The target was a plant O-methyltransferase dimerisation domain-containing protein from Actinomycetes, with the sequence: MTFNLQATRDVVEIITGGWRAQALYTAVKLGLPDHVEAGRTTRSELAESAGVNEEGIQRLMRLLVAMGVFEGNGSTGYRNTEVSAALLDGPSPCATCACSTARSSTPPGDTPTTP

The starting design was a 94-residue minibinder: DSSSNDEYYEFMEEIFGKVPLQLEAFQAIPELRFQLNGYSKEEVEVEKAYLKKQILKYKYLFTRILIRALESSPNREKAKKIIKERIKKFNDVL

Here is the predicted structure of the unmutated complex.
Amino acid sequence: MTFNLQATRDVVEIITGGWRAQALYTAVKLGLPDHVEAGRTTRSELAESAGVNEEGIQRLMRLLVAMGVFEGNGSTGYRNTEVSAALLDGPSPCATCACSTARSSTPPGDTPTTP
Amino acid sequence: DSSSNDEYYEFMEEIFGKVPLQLEAFQAIPELRFQLNGYSKEEVEVEKAYLKKQILKYKYLFTRILIRALESSPNREKAKKIIKERIKKFNDVL
Repeated sequence: MTFNLQATRDVVEIITGGWRAQALYTAVKLGLPDHVEAGRTTRSELAESAGVNEEGIQRLMRLLVAMGVFEGNGSTGYRNTEVSAALLDGPSPCATCACSTARSSTPPGDTPTTP
Repeated sequence: DSSSNDEYYEFMEEIFGKVPLQLEAFQAIPELRFQLNGYSKEEVEVEKAYLKKQILKYKYLFTRILIRALESSPNREKAKKIIKERIKKFNDVL
């Protein structure tokens, strides 16, 4: 049986795929696509918005950019792609508008109220 | 050495370049997720230990692939060096 470079690459991609899936899940739980969409785009802005450490954001986003999920960098700002946009927490047009009560569904710039 | 020899080692470099990036991101995840959820430093260390055990399971599979690559290499001594270095890096990250 001859050695197949593509089959070997495929196995390595499978082996490491769990790590990529965990990175994507974590980015969504931290709200990173939504923070980027709202204009919070640098490493420090994302860390502040998500309430987590900057180094973790940098490591996570470096991988996600290499995966094509996001574009850009932590210094000049990250951007959503069609991939990360598929993971945005909305819009549900009416759900967000209908929840103008104590939730963070208010327009940008408004002071949120406690539910 | 032939162009197929160069392709083999370019492929090995491609594989190794991807693994460290993914591993660094994966290792950052426990603290990120537990900062979000308000977990203590002790709870984060428990999760890091759990993830380390999961990585060791993948090390077994990765080592099998590296050994098979050695057996198929046009230059076994060069392949041995690459495999030894990559296994050491994997262990050092753990």

The site was largely helical. It ran from target F3 and L5, past V12, I15 and W19, to a hydrophobic patch around L30, V52 and L60, with R9, R20 and R62 offering positive charge. The binder's first helix lay along this surface, and its second helix covered the stretch from target F3 to W19. All structures and binding outcomes here were computed, not measured. Each candidate carried substitutions in the binder and was compared with the parent, the best design up to that point.

I65T gave a modelled interface about as good as the parent's. In the second helix, isoleucine had packed against target V11 and V12, whereas the smaller, more polar threonine only grazed them, and binder F62 also lost V12. This packing appeared to be dispensable, but with nothing gained the parent was kept.

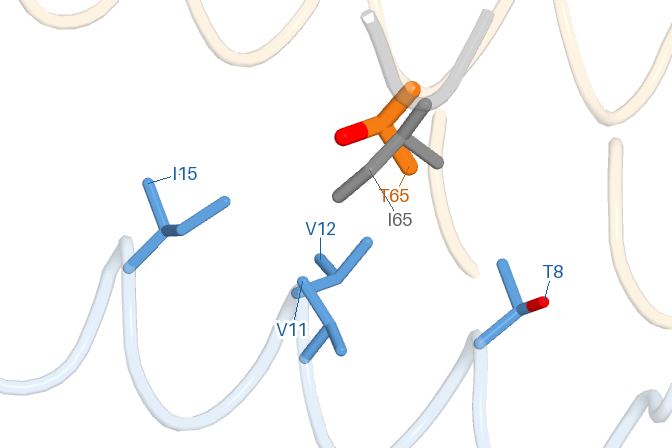
I65T beside target T8, V11, V12 and I15, with the old side chain gray, the new one orange and target residues blue. The close-ups each come from a single predicted structure, whose polar contacts are dashed; the description keeps to bonds found in a majority of the models.

The Q35K candidate was probably a weaker binder than the parent. The glutamine, in the first helix, had rested on target V52 and hydrogen-bonded to both the side chain and backbone of N53. The lysine could not be placed with confidence. An amide can both donate and accept hydrogen bonds, while lysine only donates, which may have suited this loop less well.

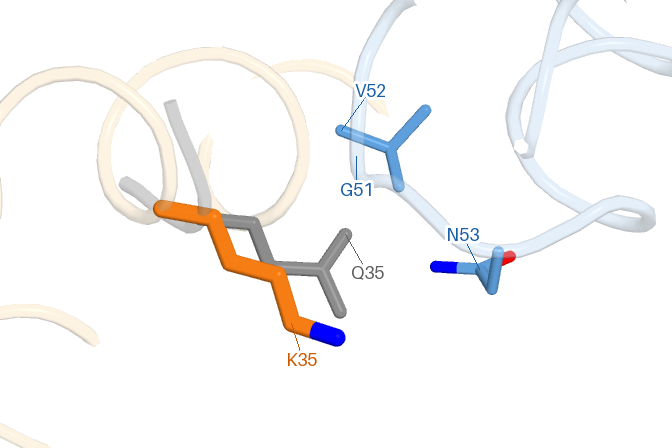
Q35K with target G51, V52 and N53.

With Q54R, predicted affinity increased. Neither glutamine nor arginine at this second-helix position touched the target consistently. Elsewhere, binder Y8 lost its packing on target F3, and binder Q22 its hydrogen bond to target T16. The contacts did not explain the gain. This candidate became the parent.

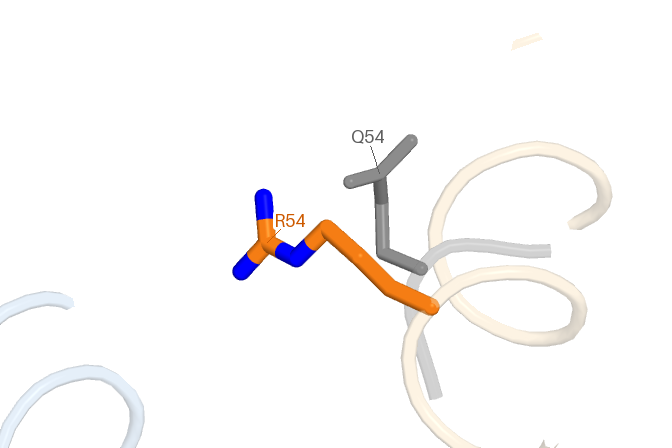
Q54R, with no target residue near enough to be drawn.

E14F/F26Y, both in the first helix, was predicted to enhance affinity. Binder F14 gave up the glutamate's salt bridge to target R9 but packed across R9, V12 and E13. Binder Y26 kept the phenylalanine's contact with target W19 and lost that with target Q22. Nearby, binder E7, Y8 and F11 gained packing on target L5 or F3, while binder I15 and F16 lost some of theirs. Neither substitution could be credited alone, and both were carried forward.

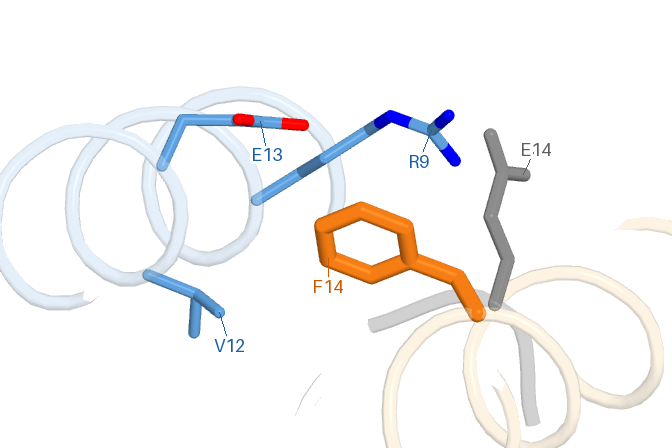
E14F with target R9, V12 and E13.

For Y8R, the modelled interface was likely worse than the parent's. The tyrosine, early in the first helix, had lain against target F3 and L5, but arginine only brushed L5. Binder I29 also lost target A23. An aromatic ring presumably suited these nonpolar neighbours better than a flexible, charged side chain.

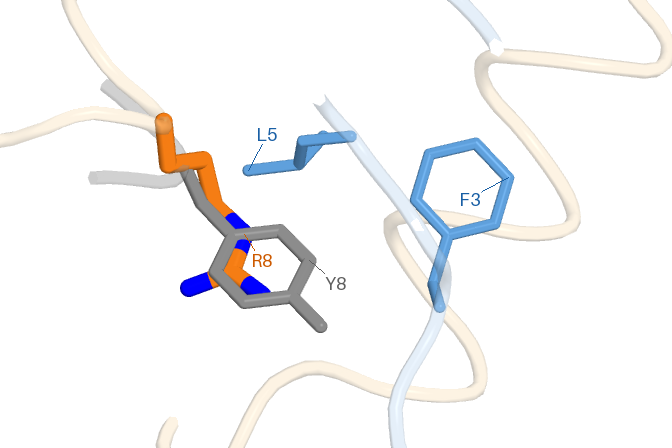
Y8R with target F3 and L5.

Y58L/A69E was expected to bind far more weakly than the parent. In the second helix, binder Y58 had spanned target I15 and W19, and leucine reached only W19. Binder A69 had packed on target F3, where glutamate found no stable contact. Binder Q22 also lost target W19, and binder F62 lost target V12. The smaller side chain at 58, the charge at 69, or both could have been responsible.

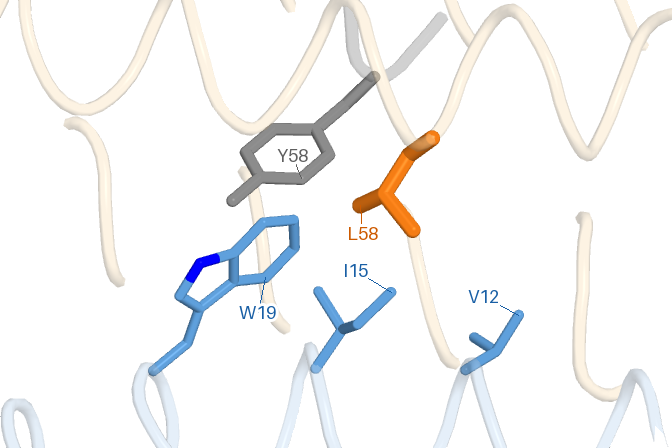
Y58L with target V12, I15 and W19.

With E7K/L36V, predicted affinity was roughly maintained. Near one end of the first helix, lysine made only glancing contact with target L5, on which glutamate had packed. At the other end, valine held target L30 but no longer reached K29 as leucine had. Both edges of the interface seemed tolerant, and the parent was unchanged.

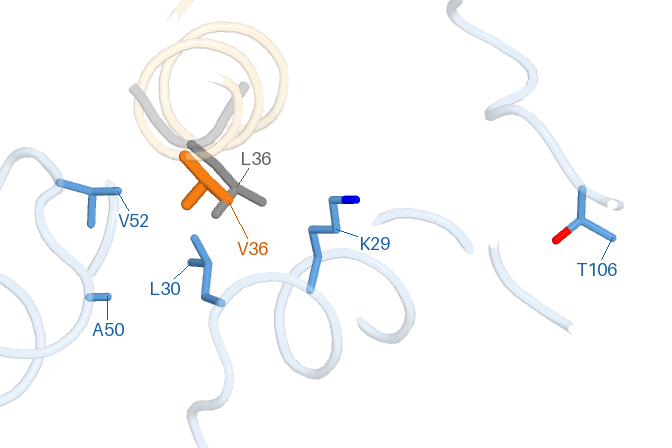
L36V with target K29, L30, A50, V52 and T106.

D1E was predicted to leave affinity about where it was. The binder's first residue, in a loop, made no lasting target contact as either acid, so a neutral result was unsurprising, although binder Q22 lost its packing on target W19.

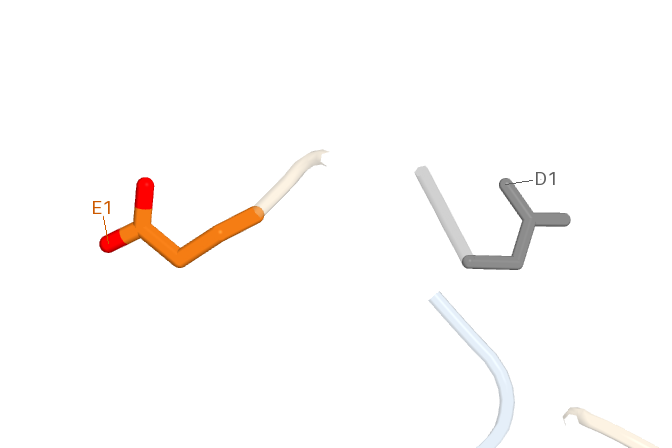
D1E, with the old binder overlaid on the new pose and no target residue close enough to draw.

The modelled interface of E7R/I29L was about equal to the parent's. Binder R7 only skimmed target L5, as lysine had. Binder L29 reproduced the isoleucine's packing on target Q22, A23 and T26, suggesting that either isomer fitted there. Binder K18 came near the like-charged target R9, and binder L32 lost target L30, with no evident net cost. The parent was retained.

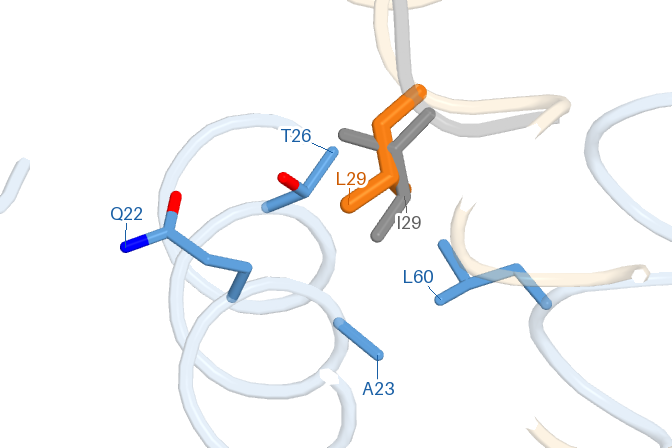
I29L with target Q22, A23, T26 and L60.

V19L/L32M was probably a weaker binder than the parent. At binder position 19, leucine packed on target W19 just as valine had. Further along the first helix, L32 had nestled among target T26, L30, V52, G56 and L60; methionine gained I57 but left T26 and L30. Branched leucine may have filled that pocket better, though an effect of V19L could not be excluded.

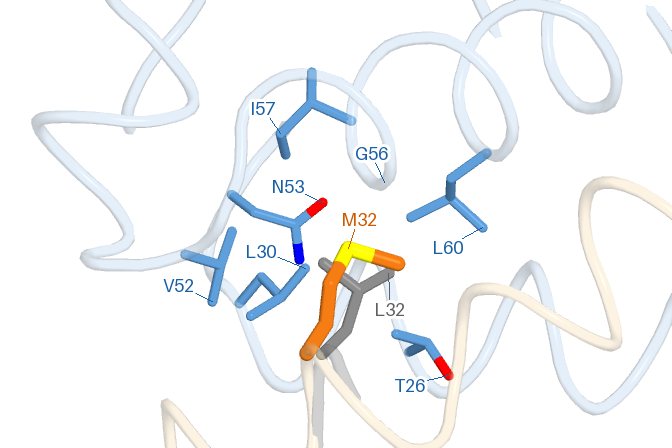
L32M with target T26, L30, V52, N53, G56, I57 and L60.

With R33K, computed affinity held about level, so the parent stayed. The first-helix arginine had hydrogen-bonded to target Q22 and T26 and packed on Y25, whereas lysine made only faint contact with Q22 and T26. Those hydrogen bonds apparently added little, perhaps because water could satisfy the same groups.

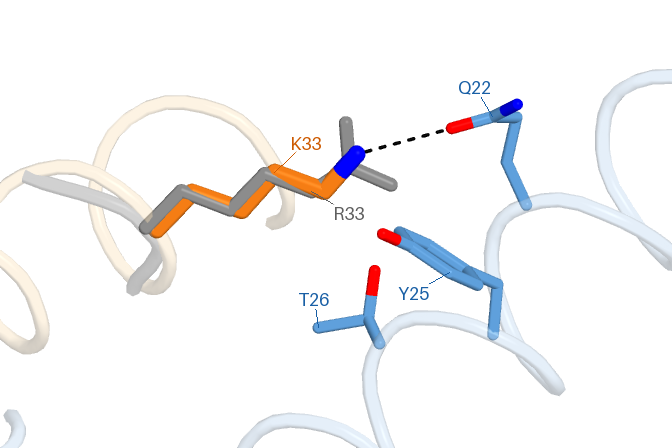
R33K with target Q22, Y25 and T26.

F11W was predicted to reduce affinity. The first-helix phenylalanine had packed against target F3, L5, T8 and R9. Tryptophan kept most of this, traded packing on T8 for a hydrogen bond, and formed another to the L5 backbone, while binder Y8 lost target F3. The bulkier ring may have fitted less comfortably, and new hydrogen bonds alone did not make a better candidate.

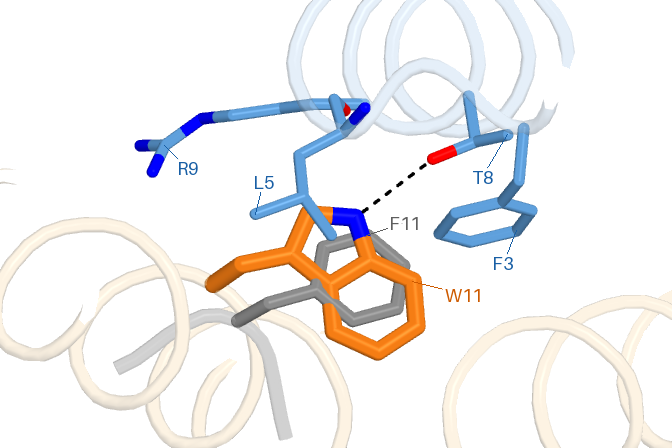
F11W with target F3, L5, T8 and R9.

For L21Q/E43M, the modelled interface was comparable to the parent's, and neither substitution was adopted. In the first helix, glutamine kept the leucine's contact with target R62 but lost L63. Binder position 43, in the second helix, had no steady contact before or after. Binder F62 gained target I15 and T16 as binder Y8 and F11 lost target F3, shifts that may have offset one another.

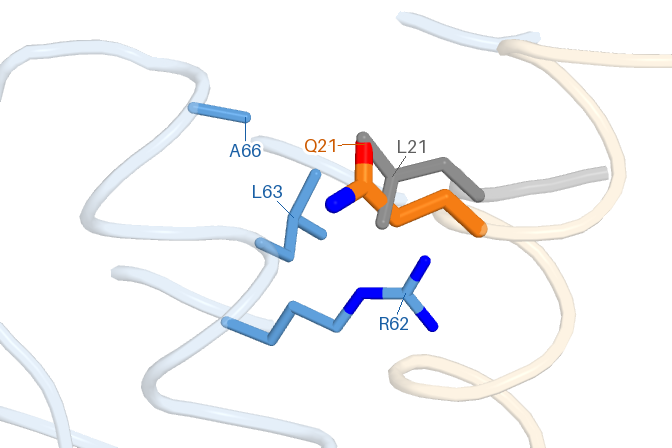
L21Q with target R62, L63 and A66.

L36I/S72D probably bound about as well as the parent, which was kept. Binder I36 preserved the leucine's packing on target K29 and L30, as befitted a close isomer. In the second helix, D72 packed on target F3, which serine had merely grazed, while binder Y8 again lost it. Contacts with F3 seemed to come and go with little consequence.

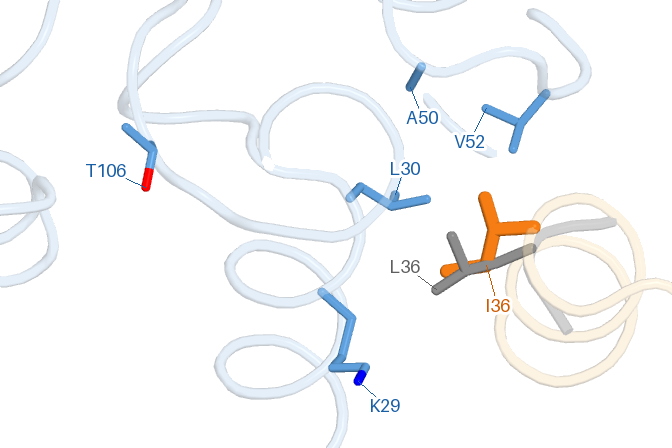
L36I with target K29, L30, A50, V52 and T106.

With Q35F/I65L, predicted affinity decreased. Binder F35 lost the glutamine's hydrogen bonds to target N53 and its packing on V52, and only brushed G51. Binder L65 packed on target T8 as isoleucine had in this parent. Since position 65 had tolerated threonine and Q35K alone had fared worse, loss of the amide was the likelier cause.

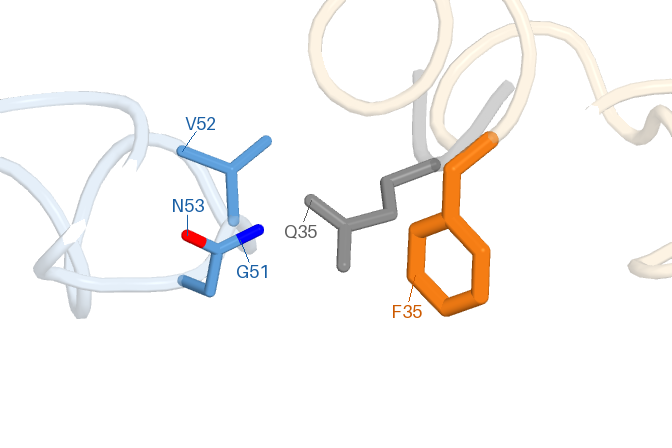
Q35F with target G51, V52 and N53.

F14E/R33L was predicted to enhance affinity. Returning binder position 14 to glutamate exchanged the ring's packing for the original salt bridge to target R9. Binder L33 replaced the arginine's hydrogen bonds with packing on target T26, consistent with the earlier hint that those bonds mattered little. Binder I15 regained target T8 and R9, and binder F16 gained T8, while binder E7, Y8 and F11 lost contacts with target L5 or F3. The two effects could not be separated, and the pair passed into the new parent.

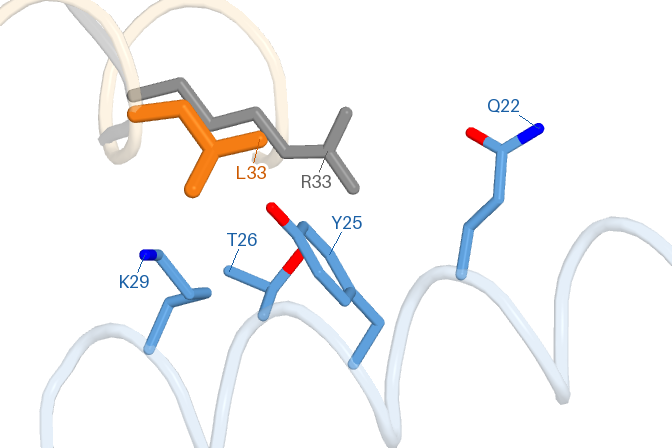
R33L with target Q22, Y25, T26 and K29.

The modelled interface of L21I/Y58D was far worse than the parent's. Binder L21 had packed on target R62 and L63, and binder Y58 on target I15 and W19; neither replacement could be positioned reliably. Aspartate would put a small, charged group against a hydrophobic surface. Position 21 had tolerated glutamine and both large losses involved position 58, so suspicion fell on Y58D, although it was never tested alone.

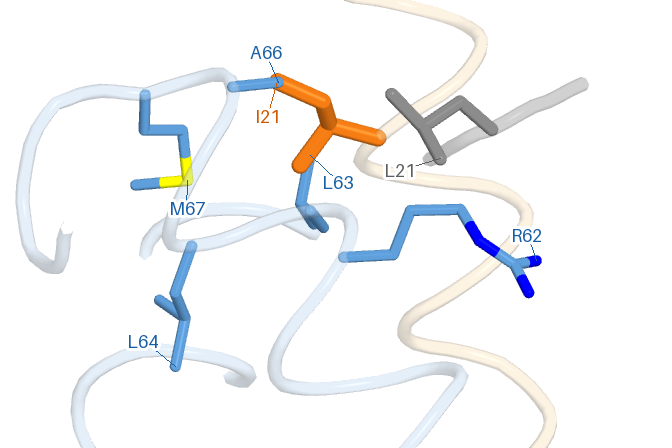
L21I with target R62, L63, L64, A66 and M67, the variant overlaid on the earlier design's pose.

The best design overall was the F14E/R33L candidate, which differed from the start by F26Y/R33L/Q54R. It had a confidently modelled interface and was predicted to bind far better than the starting design: DSSSNDEYYEFMEEIFGKVPLQLEAYQAIPELLFQLNGYSKEEVEVEKAYLKKRILKYKYLFTRILIRALESSPNREKAKKIIKERIKKFNDVL

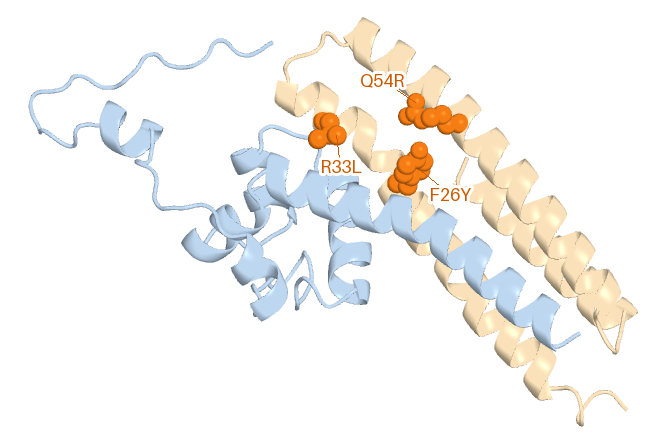
The final complex, with the target pale blue, the binder pale orange and side chains that differ from the start as orange spheres.

For this target, the predictions favored a long hydrophobic contact surface with a few well-placed polar groups. The clearest preferences in the binder were for glutamine at 35, hydrogen-bonded to target N53, and for aromatic Y8 and F11 against target L5. Paired substitutions also pointed to a large aromatic at 58, across target I15 and W19, and to leucine at 32, in the pocket by target L30, V52 and L60. The best design combined these with tyrosine at 26, leucine at 33 and arginine at 54, the last for reasons the contacts did not reveal. Its binder E14, Q22 and E24 paired with target R9, R20 and R62 respectively, though only position 14 was varied.

Binder positions 1, 7, 29, 36, 43, 65 and 72 appeared tolerant of at least modest change. The predictions argued against arginine at 8, tryptophan at 11, and lysine or phenylalanine at 35, and, with the caution due to paired substitutions, against methionine at 32, glutamate at 69 and especially a smaller or charged residue at 58.